# Side-chain replacements in a minibinder against a DUF2147 domain-containing protein

A strand tryptophan followed directly by a histidine and a phenylalanine marked the aromatic site studied here. The target, a DUF2147 domain-containing protein from Sphingobacteriaceae, was paired with a 91-residue minibinder. All structures were computer models, and all effects on binding were predicted from them rather than measured.

Target sequence: MNATVITLFLCLFTSQTKIVEPKTPANLILGKWMSTQKNLIVEVYREDNEFRAKVFWFSDKDNTSKPMASRTDWRNPDENLRKRKLLGMDILKDLQYNSESKRWEDGLIYDPVSGREWSSVAYFDDQGNLKVKGYWHFEFISKTLTFSKIGS

Starting binder sequence: MDEKDLTFKVSASRRKKGKDKFVDLKIEAFDKDGKLLGTLEGTIKKVNGEYSFELNSDPLEIKDEKAKKKVIEIIKEQMKKAKERFKEDDQ

Here is the predicted structure of the unmutated complex.
């Protein structure tokens, strides 16, 4: 009986420093947001001096025969994009924070149901919910999605 | 195509939910031969004292630029009528 196990304790302090984004007005939009209809979660993030949002989760009751992870952007007018997955796809892009209006402006929102892209702005309502407006020509001619923060 | 050659059908229906007032609109644009050029649906809302037009359909189904301009003017007119109507209801 001669099982001498030399246990090397590697003191690996894995400093997984989670980089915390500064708490600025522009950064209040960051994170995961659930639609009030409870059928869409997006993750708002920053990249290349703009704000974007990607699909984190969705429920599509119109096509319950296909798993969420296999659903694709099949209505896209560009045939080369029709095989891309809906899960993880960017649906908001180009948003820029305007400190005077306190809004994220000049963005684009993509609607995979119609295959169409719209001008967009985002802002908070009086209750702290995120409004994302896709508009046609003028902002008052629009379609608005409302989201609440997840984990707050 | 001359704007005078276009015909529009506007259907409006009022409804209320609590203190909120709505007008549901359907606007159909036709050419001089009666061919449907496109349809736009939306809802005029008064929420917190402010009026807006919520799109319920894809406005790019209206591809003719003269029809598009006229549809926008129709929306503006219907917003004005709804504002006047809702003020009368508050009396």
């Amino acid at each position: 009986m001669n099982a001498t196990v030399i246990t090397l304790f590697l003191c690996l302090f894995t400093s997984q420093t989670k980089i915390v984004e500064p708490k600025t007005p522009a950064n209040l939009i960051l994170g995961k947001w659930m639609s009030t209809q409870k059928n869409l979660i997006v993750e708002v993030y920053r990249e290349d001096n703009e704000f974007r949002a990607k699909v984190f989760w969705f429920s599509d009751k119109d096509n319950t025969s296909k798993p969420m992870a296999s659903r694709t952007d099949w209505r896209n007018p560009d045939e080369n994009l029709r095989k891309r997955k809906l899960l993880g796809m960017d649906i908001l892009k180009d948003l820029q924070y305007n400190s005077e209006s306190k809004r994220w402006e000049d963005g684009l929102i993509y609607d995979p149901v119609s295959g169409r892209e719209w001008s967009s702005v985002a802002y908070f309502d009086d209750q702290g919910n995120l409004k994302v407006k896709g508009y046609w020509h003028f902002e008052f001619i629009s379609k608005t999605l409302t989201f609440s923060k997840i984990g707050s | 195509m001359d704007e005078k050659d276009l015909t529009f059908k506007v259907s409006a229906s009022r409804r209320k939910k609590g203190k909120d007032k709505f007008v549901d609109l359907k606007i159909e644009a036709f050419d001089k031969d009666g061919k449907l050029l496109g349809t736009l649906e939306g809802t005029i809302k008064k929420v917190n004292g402010e009026y807006s037009f919520e799109l319920n359909s894809d406005p790019l189904e209206i591809k003719d630029e003269k029809a598009k301009k006229k549809v926008i003017e129709i929306i503006k007119e219907q917003m004005k009528k709804a504002k006047e109507r809702f003020k009368e209801d508050d009396q």

In the starting model, Phe53 and Leu55 of the binder's fourth strand formed backbone hydrogen bonds with the target around Ser142. The following binder loop lay against target Arg116, Trp118 and Trp136, while the binder helix covered Trp136, His137, Phe138, Phe140 and Ile141. Each design was compared with the parent sequence, meaning the best one found up to that point.

## The helix and the paired strand

The predicted interaction with the target was essentially unaffected by K80E. Neither lysine nor glutamate made a lasting target contact from this position in the binder helix, which probably explained why the charge could be reversed. Lys80 was retained.

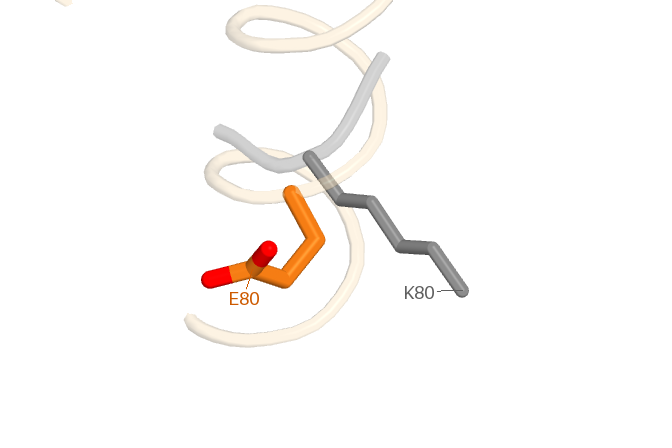
Close-up of K80E, with the old side chain in gray and the new in orange; target residues, blue elsewhere, were too distant to be drawn. These views use one predicted model apiece and draw its polar contacts as dashes; a bond that most other predictions lack is treated as absent in the text.

F53V was classified as roughly neutral for predicted affinity. Binder Phe53 had rested against target Ile141 while its backbone hydrogen-bonded to those of Phe140 and Ser142. Valine kept the hydrogen bonds but gave up the Ile141 contact, and binder Ser52 came to lie against target Phe140. Strand pairing thus appeared not to require the aromatic ring. The parent sequence was unchanged.

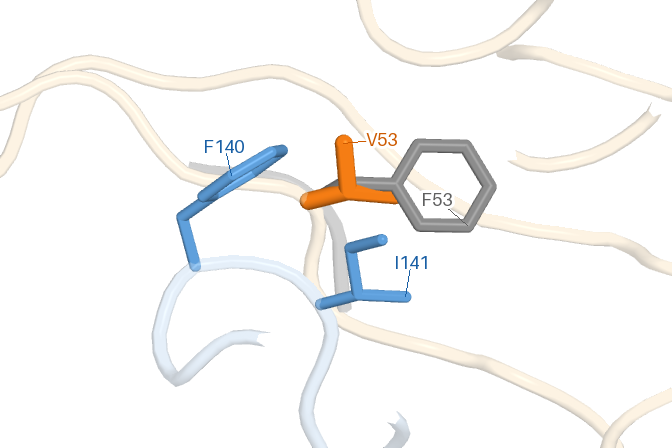
The F53V replacement beside target Phe140 and Ile141.

The computed consequence of F53D was greatly weakened binding. No reliable binding arrangement emerged, so the fate of the strand contacts could not be followed. Since valine had been tolerated, loss of the ring was an unlikely cause. More plausibly, a carboxylate was costly to shield from water beside target Phe140 and Ile141.

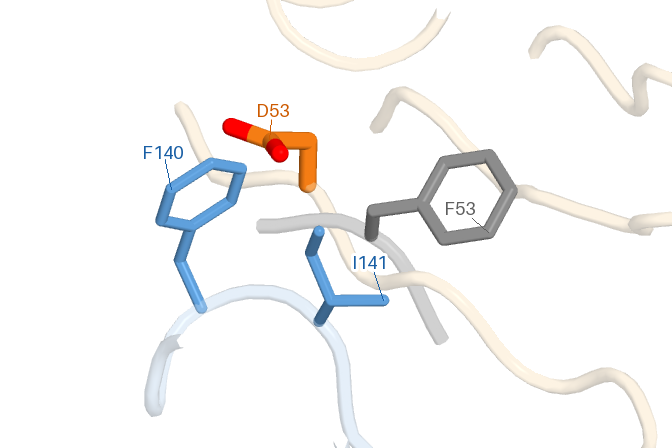
The F53D replacement beside target Phe140 and Ile141.

The next design carried I75G, which was predicted to hurt binding severely. Binder Ile75 had reached from the helix to target Ile141, whereas the glycine variant could not be placed with confidence. Glycine removes the hydrophobic side chain and also tends to destabilize helices, and either effect could have contributed.

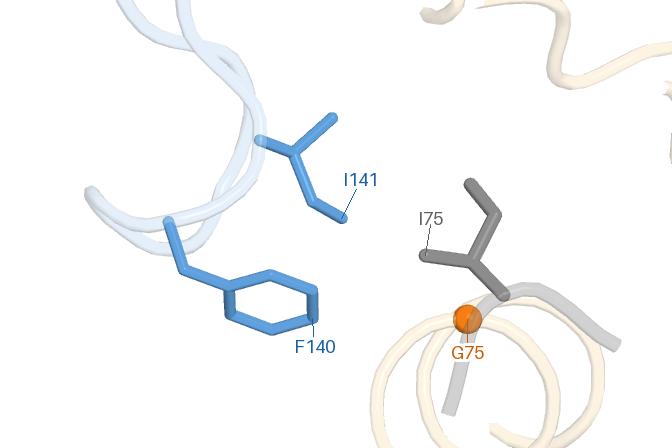
The I75G replacement with target Phe140 and Ile141.

The modelled affinity conferred by K68L exceeded that of the parent sequence. Both side chains lay against target Trp136, although binder Leu40 lost its contact with that residue in the variant. Leucine presumably offered the indole ring a better nonpolar surface than flexible, charged lysine. K68L was carried forward.

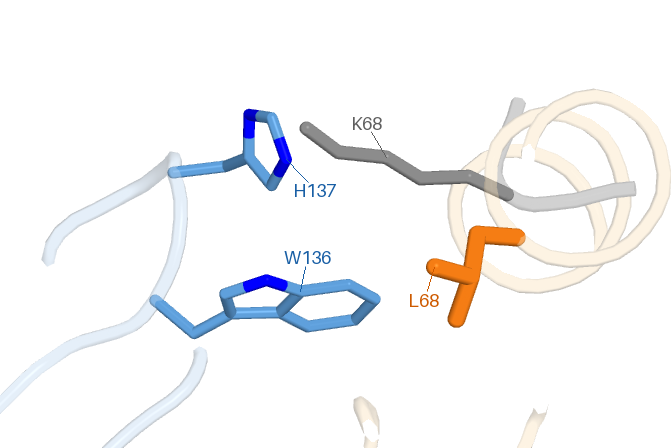
The K68L replacement with target Trp136 and His137.

## The fourth strand and the adjoining loop

D58N was strongly unfavorable for predicted binding. Binder Asp58 had lain against target Arg116 and formed a salt bridge with it, but the asparagine variant yielded no dependable complex. Because asparagine is similar in size and shape but neutral, the result pointed to the negative charge as the important feature.

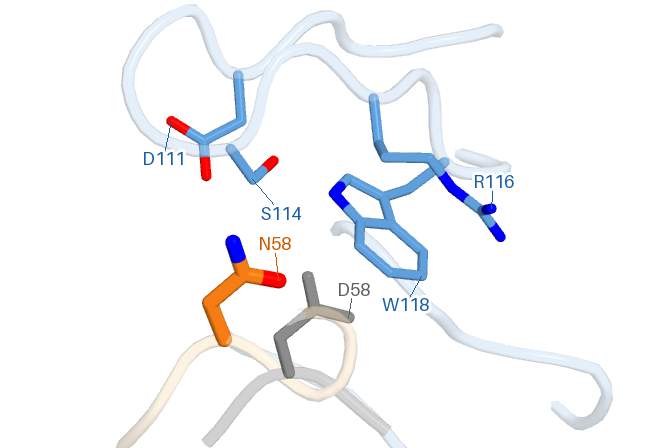
The D58N replacement among target Asp111, Ser114, Arg116 and Trp118.

With L55Q, the modelled interaction suffered greatly. In the parent sequence, Leu55 fitted against target Ile141 and Ser142 and shared a backbone hydrogen bond with the latter. With glutamine, the binder's position became uncertain. A polar amide was probably ill suited to this largely hydrophobic setting, where it might find no hydrogen-bonding partners.

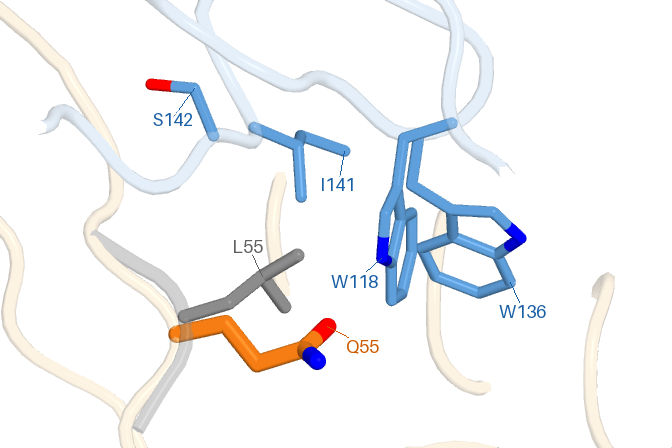
The L55Q replacement with target Trp118, Trp136, Ile141 and Ser142.

L55Y was classified as sharply reducing predicted affinity. The leucine's fit against target Ile141 and Ser142 gave way to a poorly defined complex. Although tyrosine often pairs well with aromatic surfaces, its rigid ring and hydroxyl may have been too bulky or too polar for the space beside the paired strands.

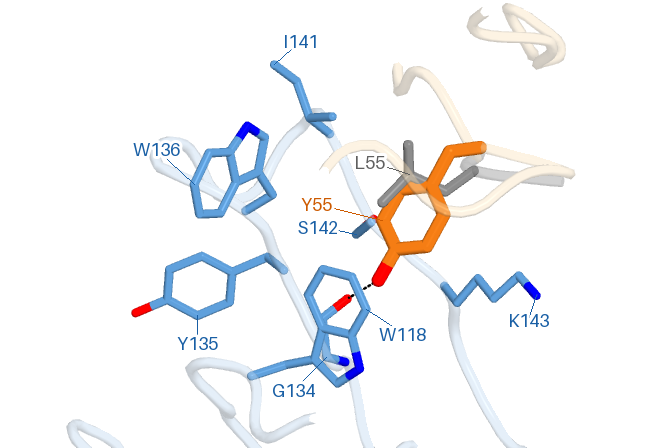
The L55Y replacement amid target residues including Trp118, Trp136, Ile141 and Ser142.

The predicted consequence of P59L was much weaker binding. Pro59 in the binder loop had touched both target Trp118 and Trp136, and no trustworthy contacts could be assigned to leucine. Proline rings stack well on tryptophans and restrict the backbone, so hydrophobicity alone may have been an inadequate substitute.

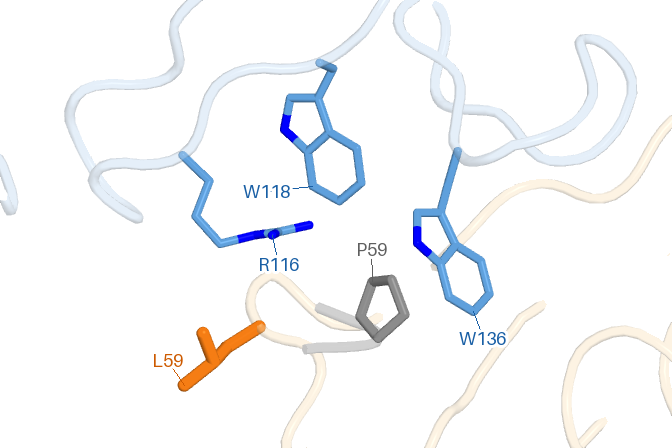
The P59L replacement with target Arg116, Trp118 and Trp136.

Another design introduced L55E, which was computed to hurt binding badly. No convincing interface took the place of the one in which leucine had met target Ile141 and Ser142. Burying a charge there was probably costly, although the similar result with glutamine suggested that losing the fitted nonpolar side chain was damaging enough. The parent sequence still carried only K68L.

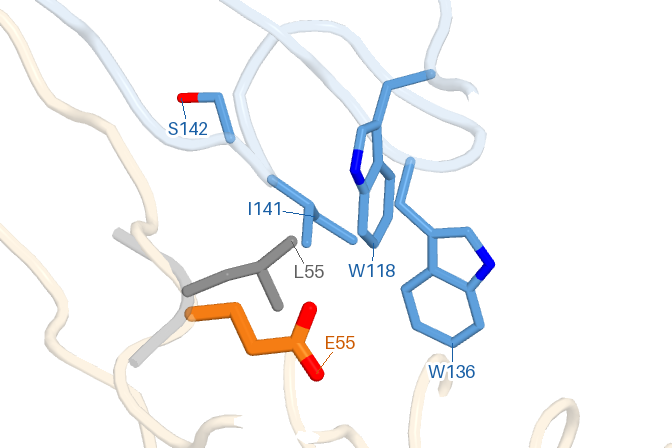
The L55E replacement with target Trp118, Trp136, Ile141 and Ser142.

## Around the target's aromatic patch

The predicted affinity conferred by L68I surpassed that of the parent sequence. Leucine had contacted only target Trp136, whereas isoleucine also reached His137. Elsewhere, binder Glu54 gained a hydrogen bond to the backbone of target Thr144, Asp58 a salt bridge with target Lys143, and Pro59 a contact with target Arg116. Binder Phe53, Leu60 and Ile72 ceased to rest on target Phe140, Arg116 and Trp136, respectively. The β-branched side chain may have fitted the aromatic surface better, though the benefit could also have arisen from these wider adjustments. Ile68 was carried forward.

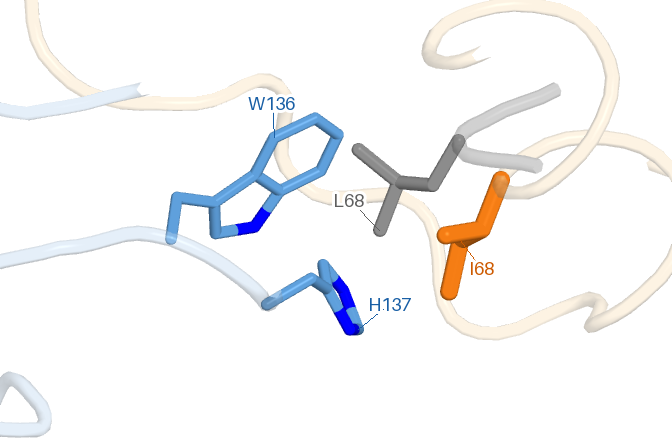
The L68I replacement with target Trp136 and His137.

S52A was approximately neutral for predicted binding. Serine and alanine each only grazed target Phe140 from the binder's fourth strand, suggesting that the hydroxyl contributed little. Ser52 was retained.

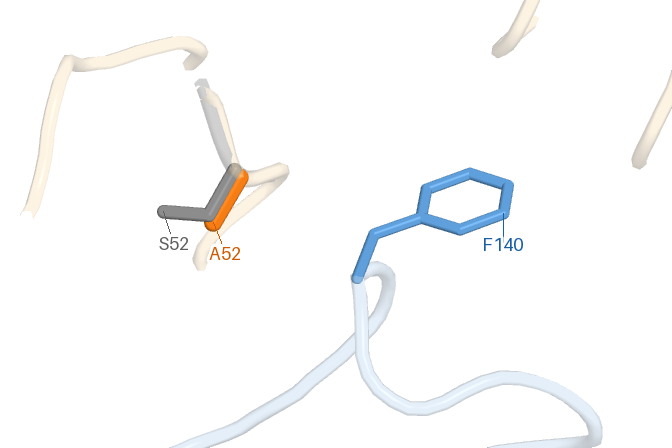
The S52A replacement beside target Phe140.

The computed interaction between the target and the L55G variant suffered severely. Binder Leu55 had by then been nestled among target Trp118, Ile141, Ser142 and Lys143, and without its side chain no reliable placement was found. Glycine could in principle have kept the backbone hydrogen bond to Ser142, but it probably left a cavity and loosened the strand.

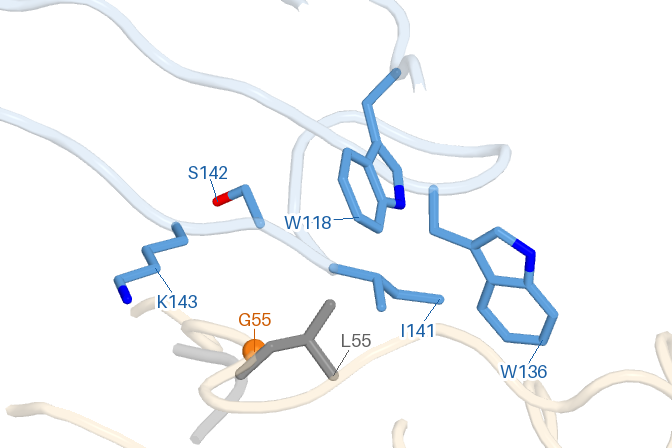
The L55G replacement with target Trp118, Trp136, Ile141, Ser142 and Lys143.

L40V was classified as reducing predicted affinity and was not kept. Neither the parent's leucine nor the valine touched the target consistently from the binder's third strand, so direct contacts did not explain the result. Binder Leu60 gained a contact with target Trp136, while Asp58 lost its salt bridge to target Lys143 and Pro59 its contact with target Arg116. The smaller side chain may have shifted the loop indirectly.

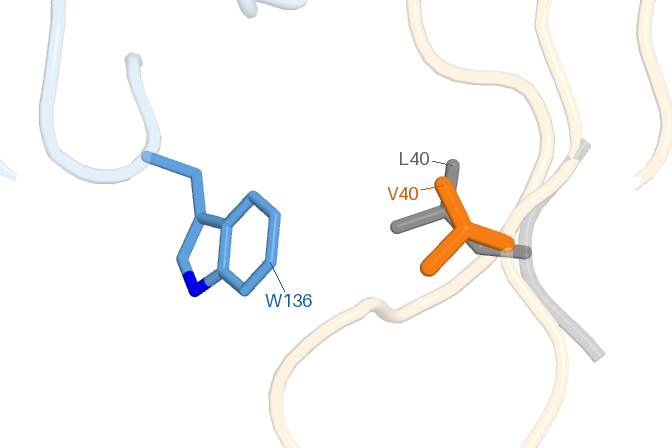
The L40V replacement near target Trp136.

## The loop facing Arg116 and the periphery

The modelled consequence of L60F was strengthened binding. Binder Leu60 had merely brushed target Trp136, whereas phenylalanine lay against Arg116, Trp118 and Trp136. An aromatic ring can engage both indole and guanidinium groups, which plausibly accounted for the gain. Binder Leu40 and Ile72 also regained contact with target Trp136.

These gains apparently outweighed several costs. The salt bridges from binder Asp58 to target Lys143 and from binder Glu61 to target Arg116 were lost. Binder Pro59 also withdrew from Arg116, and binder Lys63 brought a like charge near it. L60F joined Ile68 in the parent sequence.

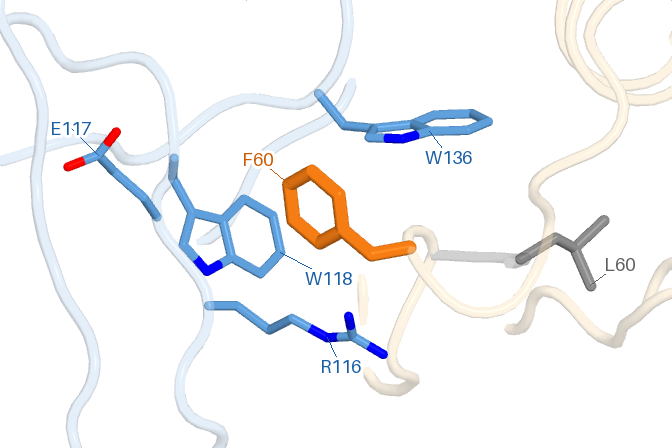
The L60F replacement with target Arg116, Glu117, Trp118 and Trp136.

The following design carried E61N, which made little difference to predicted binding. Binder Glu61 had been in only marginal contact with target Arg116, and asparagine formed a hydrogen bond to it. Such a bond may offer little over one made with water. Glu61 was retained.

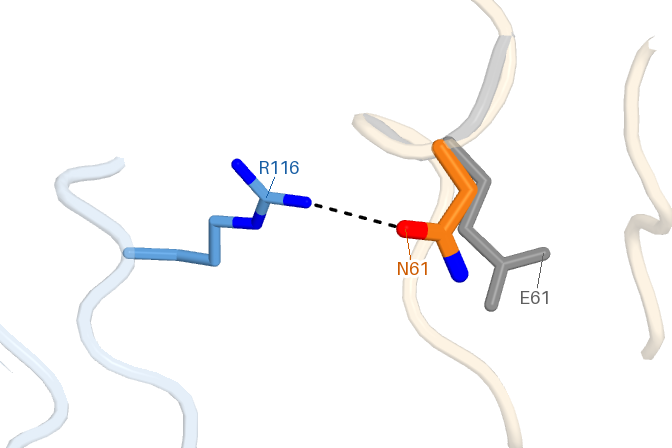
The E61N replacement beside target Arg116.

The computed affinity conferred by R85K roughly equalled that of the parent sequence. This replacement in the binder helix preserved the positive charge, and neither side chain engaged the target persistently. It was not carried forward.

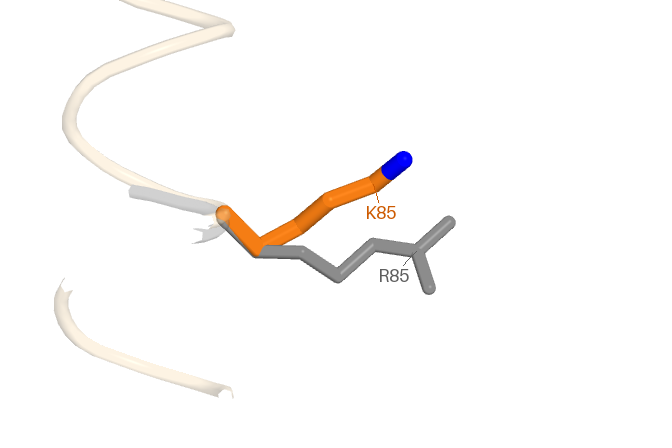
The R85K replacement, with no target residue near enough to be drawn.

D58P was highly unfavorable for modelled binding and was not adopted. Binder Asp58 had formed a salt bridge with target Arg116, whereas proline only skimmed Ser114, Arg116 and Trp118. Binder Glu54 also lost its hydrogen bond to target Thr144, and Leu55 and Phe60 parted from target Lys143 and Arg116, respectively. As with D58N, the missing carboxylate was a likely cause, perhaps compounded here by an altered loop shape.

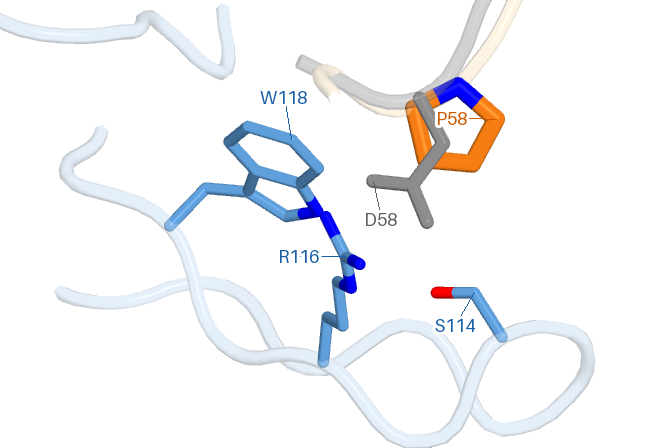
The D58P replacement with target Ser114, Arg116 and Trp118.

## The interface as a whole

The best design differed from the start by L60F/K68I, with position 68 having passed through leucine. Its interface was modelled with confidence, and its predicted binding was far better than that of the starting binder.

Final binder sequence: MDEKDLTFKVSASRRKKGKDKFVDLKIEAFDKDGKLLGTLEGTIKKVNGEYSFELNSDPFEIKDEKAIKKVIEIIKEQMKKAKERFKEDDQ

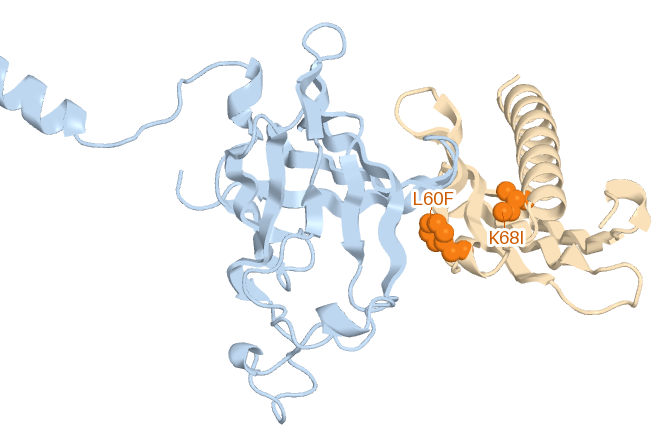
The whole final complex, with the target in pale blue, the binder in pale orange and the side chains that differed from the start as orange spheres.

The predictions favored a binder strand paired with the backbone of target Phe140 and Ser142 and supported by nonpolar side chains. Binder position 53 accepted phenylalanine or valine, while position 55 strongly preferred leucine to the polar, acidic, larger and smaller residues tried. In the loop, they favored an aspartate at 58 for target Arg116, a proline at 59 against target Trp118 and Trp136, and a phenylalanine at 60 spanning that arginine and both tryptophans. In the helix, they favored a branched hydrophobic residue at 68, with isoleucine the best tried, against target Trp136 and His137, and isoleucine at 75 against target Ile141. Binder Val71, Ile72, Lys76 and Met79 also covered the aromatic patch but were not varied.

The changes to avoid, by these predictions, were acidic residues at binder positions 53 and 55, glycine at 55 or 75, loss of the charge at 58 or the proline at 59, and shortening of Leu40 to valine. The replacements tried at the peripheral positions 52, 61, 80 and 85 had little computed effect.